Substitutions in a nanobody against a cyanobacterial transposase

The surface covered by this nanobody, on a transposase from Cyanobacteriota, combined helices bearing hydrophobic and charged side chains with neighbouring loops. All structures and binding outcomes described here were computed, and none was measured.

Target sequence: MVAAQKNTIASQVETLARLYLEGNPAEISDEAIAQMCDWLMGEFQQLPLNLQFSDYMRYDNPKQMFADIERGHLWVSADSYDGSIYPNPIYGFIFLAMHDYDHYLTGSDFTLEGEIAAYNAAAKRAPSLTIQKILYSEIVLRSAAHLFLGHAPNPKVVFP

Starting nanobody: QLQLVESGGGLVQAGGSMRLSCAASGTIINFFIGWHRQAPGKQRELVARIGSDFTAYDDSVKGRFTISRDNTKNTVYLQMNSLKVEDTAVYYCAAIDDNNENYPFTKYDYWGQGTQVTVSS

Structure prediction before any mutation:
């Protein structure tokens, strides 16, 4: 009984949020960042979507986003991402598009459980362990911190 | 719908202490609860957040403020010690459903009406 009560979704969110919020920023080499950016460009080329950029969120829920993807279109919002590791913000926008499309392919919502499902899909395609660790920080740890805080955390990448 | 009511604000001299309370209309077990503040002409900022096991604080208040919760009374507290003039603000209690956060689309934040804290020099 006691152990089951402490193993809730809320406990998982808090545990992961702590890892992100208390973690030191990872040292990521310029070579690793370049590899991440090259991989993201390849992922972008595979997206079967017309992307449009917006300075605000265009969807009220995941169902609206999925319906838009079904029509071959996706809004990418600057408000939903403030990553800091990329040399050009276009890579951050590509990451958001790839990530949203992984939610669509897996049928996952944006709960912590849904973010883990989207992460697993992206991680399967990642070409290196370092990129998998970046994805874990950006998709799973950061989402947990956001859910716990109620707003986007200060941008960083953490290797727990 | 969860409703939140803050109390305990007022006027206090710098160096003093004050305790804020946030009473909820129902169970808070499934919520992350926090305190935010908004000084005149500034944006609202998170001061402290508490879950079941973890707390996070803004750097400006670490070591001076303590957030705590009493789930049996559905109440969250903010103990504020060593108060400074720059702590003057309206303080808001906020709650986030710990399972229903679709963070890129909607926030499921519940907010109180706020309580004024004024720290005089």
């Amino acid at each position: 009984m006691v152990a089951a009560q402490k193993n809730t979704i809320a406990s998982q969110v808090e545990t992961l949020a702590r890892l992100y919020l208390e973690g030191n920023p990872a040292e990521i080499s310029d070579e690793a960042i370049a590899q991440m950016c090259d991989w993201l460009m390849g992922e972008f080329q595979q997206l079967p979507l017309n992307l449009q950029f917006s300075d605000y969120m265009r969807y009220d829920n995941p169902k609206q986003m999925f319906a838009d993807i079904e029509r071959g279109h996706l809004w990418v919002s600057a408000d939903s991402y403030d990553g800091s590791i990329y040399p050009n913000p276009i890579y951050g926008f590509i990451f958001l598009a790839m990530h949203d499309y992984d939610h669509y392919l897996t049928g996952s919502d944006f709960t912590l459980e849904g973010e883990i499902a989207a992460y697993n899909a992206a991680a399967k395609r990642a070409p290196s362990l370092t990129i998998q660790k970046i994805l874990y920080s950006e998709i799973v740890l950061r989402s947990a911190a956001h859910l716990f805080l109620g707003h986007a955390p200060n941008p960083k990448v953490v290797f727990p | 719908q969860l409703q939140l009511v803050e109390s305990g604000g007022g006027l206090v001299q710098a160096g003093g202490s004050m305790r804020l309370s946030c009473a909820a209309s129902g169970t808070i077990i499934n919520f992350f609860i926090g305190w935010h503040r908004q000084a005149p002409g500034k944006q609202r900022e998170l001061v402290a957040r508490i879950g079941s096991d973890f707390t996070a604080y803004d750097d400006s208040v670490k070591g001076r403020f303590t957030i705590s919760r009493d789930n049996t009374k559905n109440t969250v507290y903010l103990q504020m010690n060593s108060l400074k003039v720059e702590d003057t603000a309206v303080y808001y209690c906020a709650a986030i459903d710990d399972n229903n956060e679709n963070y890129p689309f909607t926030k499921y934040d519940y907010w109180g009406q706020g309580t004024q804290v004024t720290v005089s020099s």

Residues are numbered sequentially along each chain, without an antibody numbering scheme. In the starting model, the binder's CDR1 and CDR2 loops lay against the target helices around Glu14 and Phe148, while CDR3 reached the target loops around Tyr59 and Phe110. Each trial altered the running best, initially the starting nanobody.

Trial 1 made p.Glu101Val in CDR3, where the glutamate grazed target Phe110, Thr111 and Leu147. Predicted affinity decreased. No reliable pose emerged, possibly because a short, beta-branched side chain suited this loop poorly.

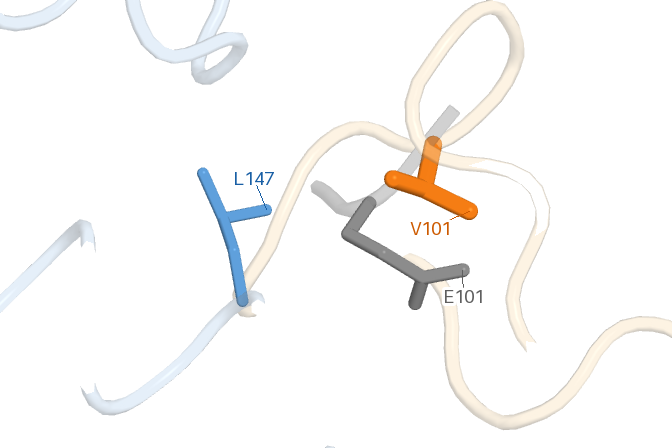
The p.Glu101Val site, with the old side chain in gray, the new one in orange and target Leu147 in blue. Dashes in these pictures mark polar contacts in a single prediction; the text goes by what most predictions agree on, which may be fewer bonds.

Trial 2 combined p.Phe32Tyr in CDR1 with p.Tyr103Gly in CDR3. The phenylalanine had rested against target Ala10, Val13, Glu14, Leu147 and Phe148, and the tyrosine had brushed target Glu115, Ser143 and His146. The pair was far inferior by the score. The binder could not be placed confidently, and neither substitution could be blamed separately.

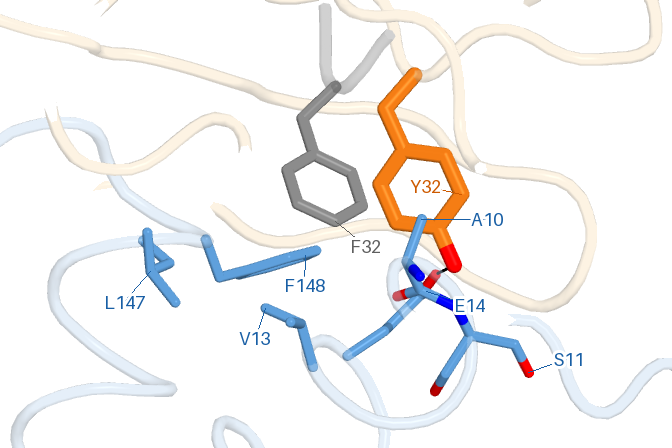
The p.Phe32Tyr site with target Ala10, Val13, Glu14, Leu147 and Phe148.

Trial 3 paired p.Phe32Ile, at the same largely hydrophobic patch, with p.Asn99Phe in CDR3, where the asparagine lightly touched target Ile9 and Thr111. Predicted affinity decreased sharply, and the pose was uncertain. Losing the aromatic ring at binder position 32 may have mattered, as may the added bulk at 99.

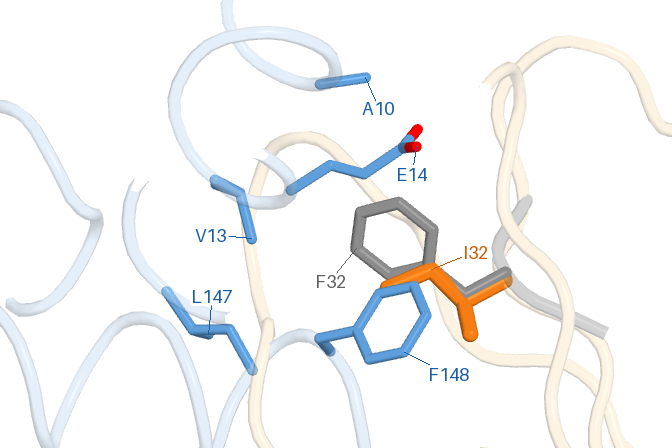
The p.Phe32Ile site, overlaid on the earlier pose, with target Val13, Leu147 and Phe148.

Trial 4 introduced p.Gly51Ile in CDR2, at a glycine in marginal contact with target Glu14 and Phe148. This was expected to hurt greatly. There was no dependable pose, but isoleucine plausibly crowded the site or restricted the backbone just ahead of the binder residues that hydrogen-bonded to target Glu14.

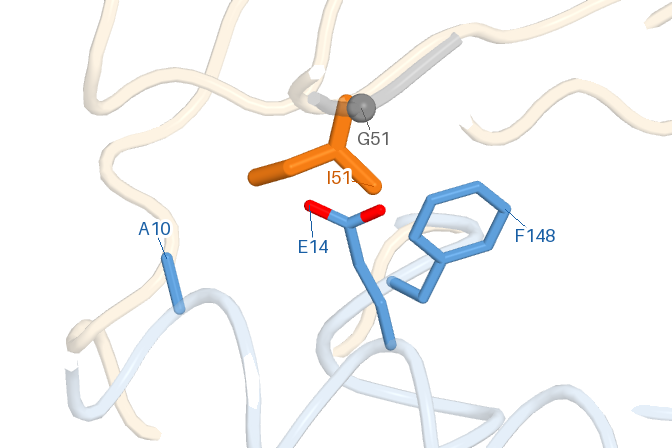
The p.Gly51Ile site, overlaid on the earlier pose, with target Ala10, Glu14 and Phe148.

Trial 5 tested p.Tyr103Val, replacing the tyrosine that skimmed target Glu115, Ser143 and His146. By the score it was far inferior, so the starting nanobody remained the running best. No clear pose resulted. Such light contacts hardly explained the loss, and valine's branching may instead have distorted CDR3.

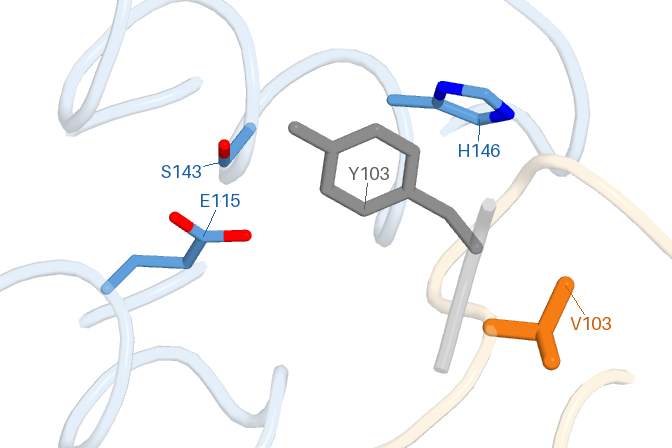
The p.Tyr103Val site, overlaid on the earlier pose, with target Glu115, Ser143 and His146.

Trial 6 made p.Ala56Tyr in CDR2, where alanine scarcely reached target Phe148 and Leu149. Predicted affinity increased, and the substitution was carried forward. The tyrosine lay against target Leu21 and Leu149, probably covering hydrophobic surface that a methyl group could not. Among other shifts, binder Tyr103 gained a hydrogen bond to target His146, while binder Phe32 lost contact with target Glu14.

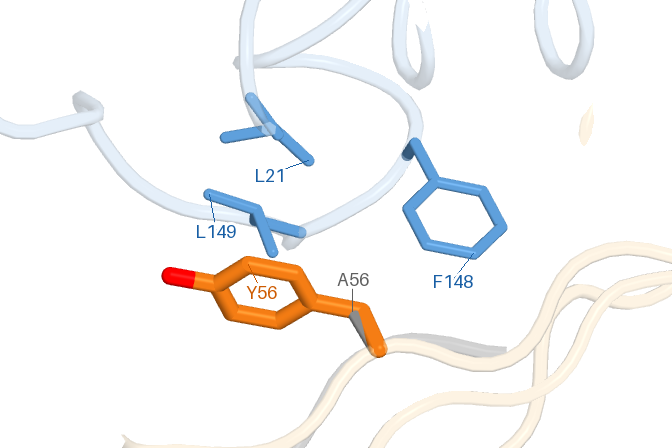
The p.Ala56Tyr site with target Leu21, Phe148 and Leu149.

Trial 7 tested p.Asn99Trp at an asparagine that now grazed target Lys6 and Thr111. Predicted affinity was about unchanged, and the substitution was not kept. Tryptophan leaned on target Lys6 and Ile9, but binder Tyr103 lost its hydrogen bond to target His146, perhaps offsetting the gain.

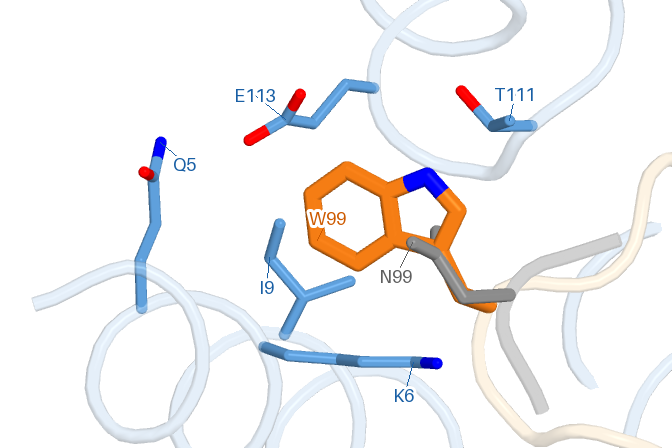
The p.Asn99Trp site with target Lys6, Ile9 and Thr111.

Trial 8 introduced p.Thr106Tyr in CDR3, where threonine sat against target Asp60. A large decrease in predicted affinity followed. The binder had no reliable placement, and the ring may have been too large for the space.

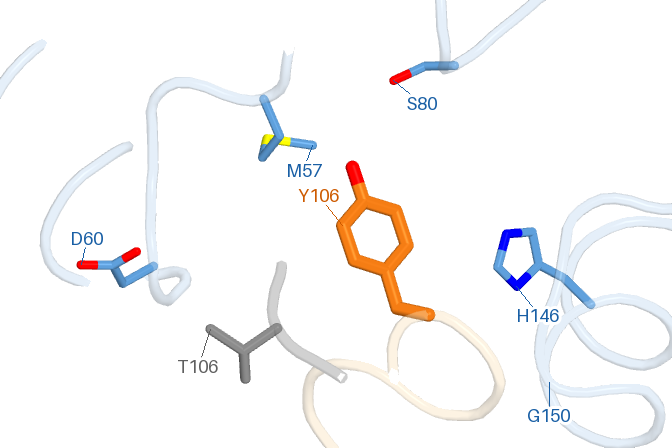
The p.Thr106Tyr site, overlaid on the earlier pose, with target Met57, Asp60 and His146.

Trial 9 joined p.Phe32Glu with p.Ile50Val in CDR2. The phenylalanine had contacted target Val13, Leu147 and Phe148, while the isoleucine only just reached that same Phe148. Together they were expected to hurt severely, and no trustworthy pose emerged. A carboxylate on hydrophobic surface was a likely cost, although its effect was not isolated.

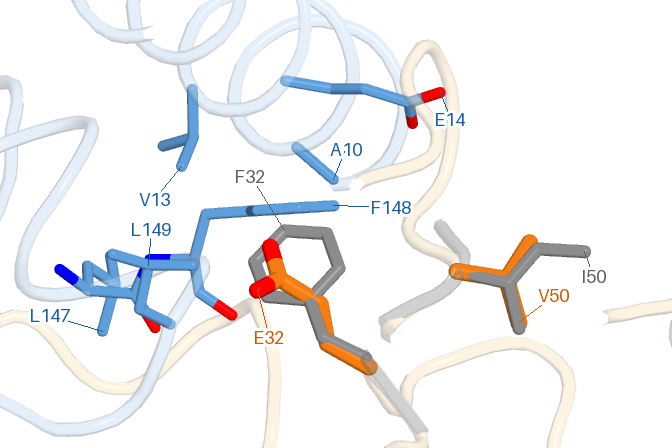
The p.Phe32Glu and p.Ile50Val sites, overlaid on the earlier pose, with target Val13, Leu147 and Phe148.

Trial 10 made p.Arg49Leu in CDR2. The arginine had rested on target Phe148 and hydrogen-bonded to the backbone of Phe148 and Leu149. The variant was far inferior by the score, with an uncertain pose. Leucine's side chain cannot donate hydrogen bonds to the carbonyls at this helix end, which probably explained the loss.

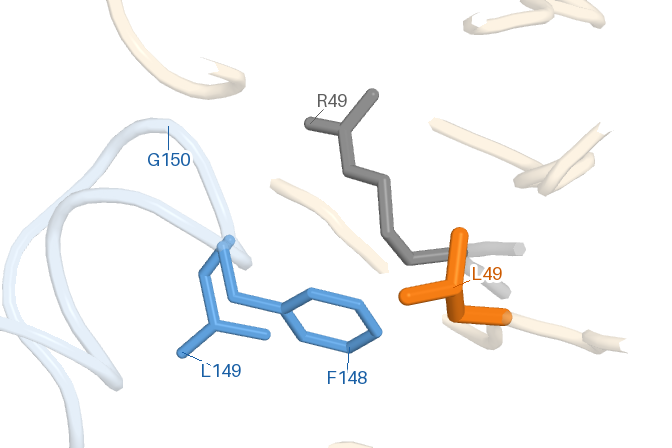
The p.Arg49Leu site with target Phe148, Leu149 and Gly150.

Trial 11 applied p.Asn99Asp to the asparagine bordering target Lys6 and Thr111. It was about level by the score, and the running best stood. Aspartate only brushed target Lys6, suggesting that the opposite charges met too loosely to help.

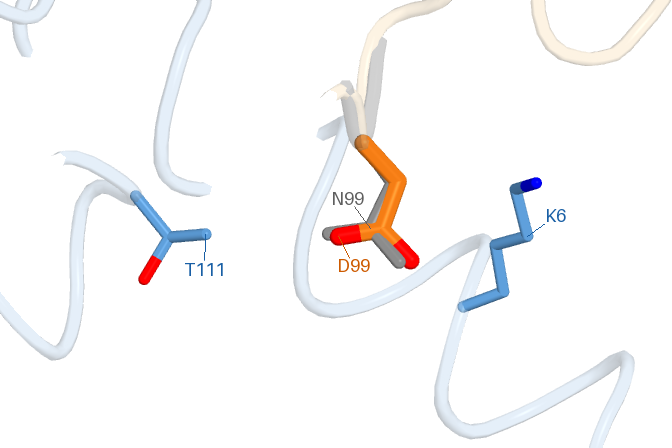
The p.Asn99Asp site with target Lys6 and Thr111.

Trial 12 tested p.Phe54His in CDR2. The phenylalanine had nestled against target Glu14, Arg18, Glu22 and Phe148, with its backbone hydrogen-bonded to that Glu14. Predicted affinity decreased steeply. No pose was dependable, but the smaller, more polar ring presumably covered this helical surface less well.

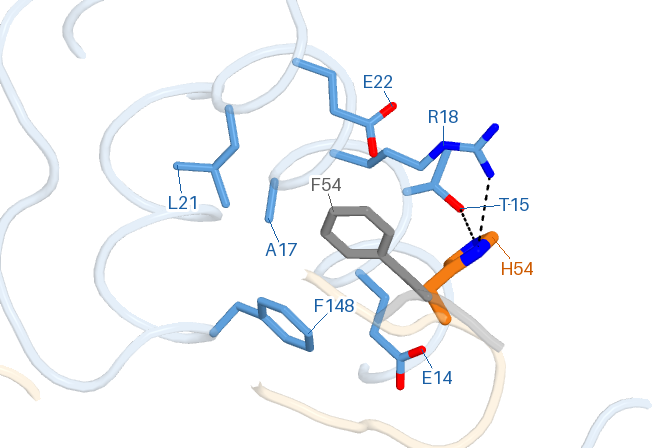
The p.Phe54His site with target Glu14, Arg18, Glu22 and Phe148.

Trial 13 combined p.Asp53Ser in CDR2 with p.Tyr103Gly. The aspartate's backbone had hydrogen-bonded to target Glu14, and the tyrosine had contacted target His146 and Leu147, hydrogen-bonding to the former. The pair was superior by the score, and both entered the running best. Serine kept the backbone bond and added another hydrogen bond to target Glu14, while glycine barely reached target His146. Removing a negative charge beside a glutamate plausibly helped, and glycine may have let CDR3 resettle, but their contributions could not be separated.

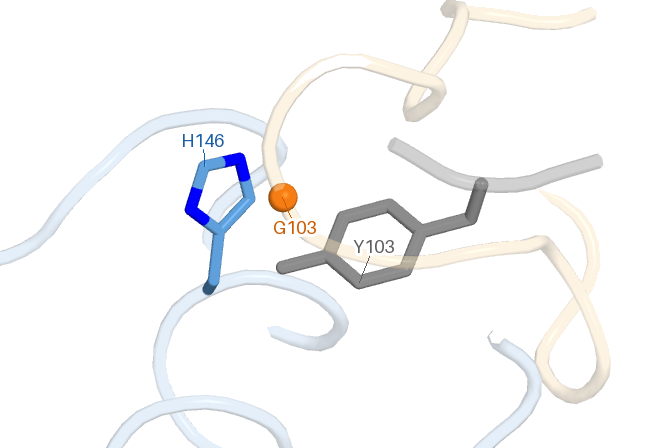
The p.Tyr103Gly site with target His146, the old binder overlaid on the new pose.

Trial 14 made p.Asn30Gly in CDR1, removing a side chain that lay against target Lys6. This was expected to make little difference and was not retained. Glycine had no lasting contact with the target, so the original contact seemed dispensable.

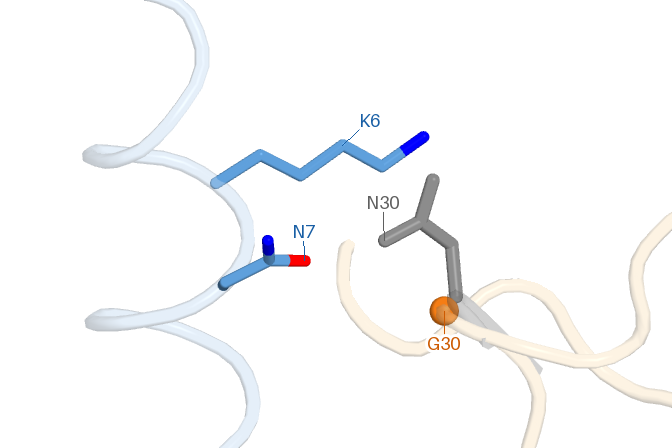
The p.Asn30Gly site with target Lys6 and Asn7.

Trial 15 tested p.Phe32Tyr alone, at the ring contacting target Val13, Leu147 and Phe148. Predicted affinity held roughly steady, and phenylalanine stayed. Tyrosine preserved those contacts, touched target Glu14 and hydrogen-bonded to the backbone of target Ala10. Losses elsewhere, including the bond from binder Tyr108 to the backbone of target Leu149, may have cancelled any benefit. Both substitutions from trial 2 had now been tolerated in other backgrounds, and the contacts did not explain that earlier result.

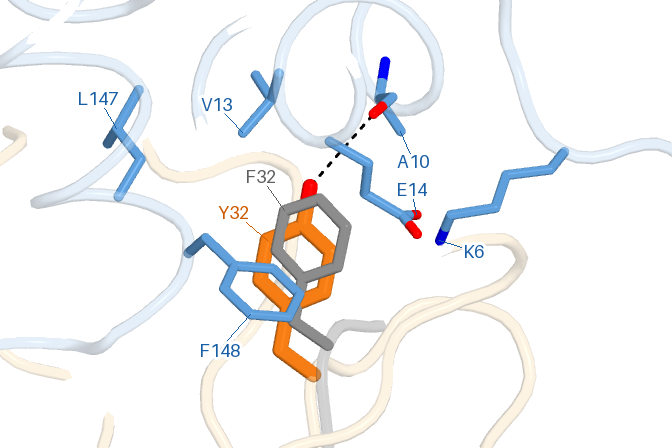
The p.Phe32Tyr site with target Ala10, Val13, Glu14, Leu147 and Phe148.

Trial 16 introduced p.Glu101Leu. The glutamate now lay against target Pro62 and Phe110, near the like charge of target Asp109. The substitution was expected to help and was carried forward. Leucine instead met target Val13 and Leu147, and binder framework residue Leu46 gained contact with target Leu149 and His151, although binder Asn102 lost a backbone hydrogen bond with target Phe110. Hydrophobic packing and relief of repulsion probably contributed. Valine had also removed the charge in trial 1, so side-chain shape or the changed background apparently mattered too.

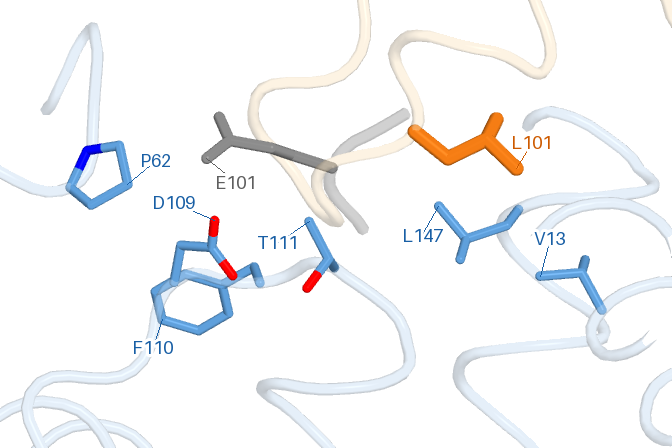
The p.Glu101Leu site with target Val13, Pro62, Asp109, Phe110 and Leu147.

Trial 17 paired p.Phe32Leu with p.Phe105Asn in CDR3. Binder Phe32 had touched target Val13, Glu14 and Phe148, and binder Phe105 had sat among target Tyr59, Asp60, Asn61, Pro62 and Phe110. Predicted affinity decreased greatly. Leucine retained only target Phe148, and asparagine traded the ring's broad packing for a hydrogen bond to the backbone of target Asp60. Either loss of packing could have been responsible.

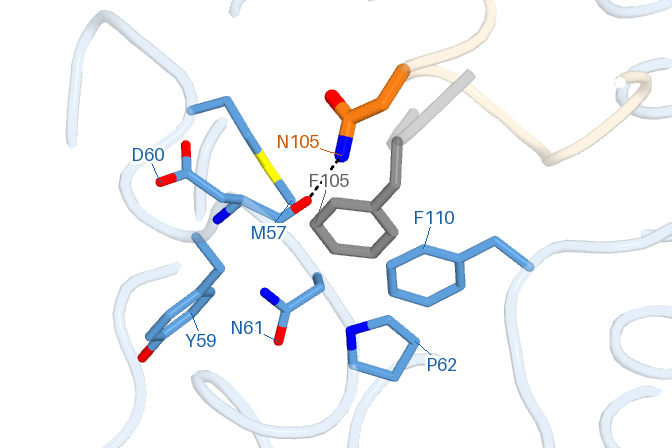
The p.Phe105Asn site with target Tyr59, Asp60, Asn61, Pro62 and Phe110.

Trial 18 combined p.Phe32Leu, at the same helical patch, with p.Tyr56Arg, replacing the ring on target Leu21 and Leu149. This variant was far inferior by the score and had no reliable pose. Reduced packing at binder position 32 and a charge against the target leucines were both plausible causes.

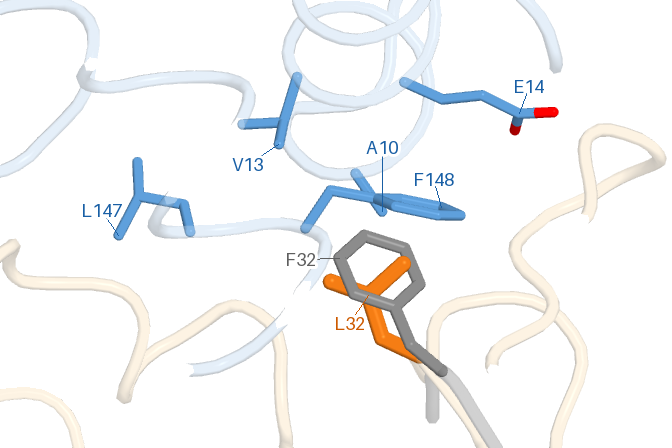
The p.Phe32Leu site with target Val13, Glu14, Leu147 and Phe148.

The overall best was the trial 16 design, carrying p.Asp53Ser, p.Ala56Tyr, p.Glu101Leu and p.Tyr103Gly. It was far superior to the start by the score, and its interface was confidently predicted.

Final nanobody: QLQLVESGGGLVQAGGSMRLSCAASGTIINFFIGWHRQAPGKQRELVARIGSSFTYYDDSVKGRFTISRDNTKNTVYLQMNSLKVEDTAVYYCAAIDDNNLNGPFTKYDYWGQGTQVTVSS

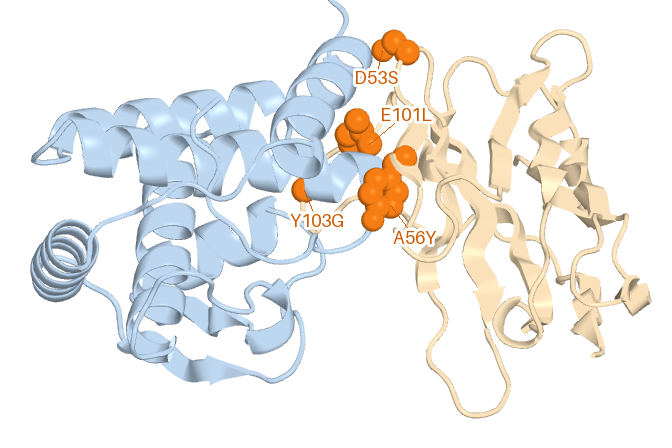
The final complex, with the target in pale blue, the binder in pale orange and the substituted side chains as orange spheres.

Against this target, the predictions favored aromatic binder residues: Phe32 or tyrosine on target Val13 and Phe148, Phe54 along the helix around target Arg18, and Tyr56 over target Leu21 and Leu149. Binder Phe105 covered the loops around target Pro62 and Phe110, though it was never changed alone. Leucine was preferred at binder position 101, facing target Val13 and Leu147. The favored polar contacts ran from binder Arg49 to the backbone of target Phe148 and Leu149, and from the uncharged binder Ser52 and Ser53 to target Glu14. Binder positions 30 and 99 tolerated the substitutions tried.

In the binder, the predictions disfavored added bulk at Gly51 or Thr106, valine at 101 or 103, histidine at 54 and leucine in place of Arg49. Every variant lacking an aromatic ring at 32 was also far inferior by the score, although each carried a second substitution.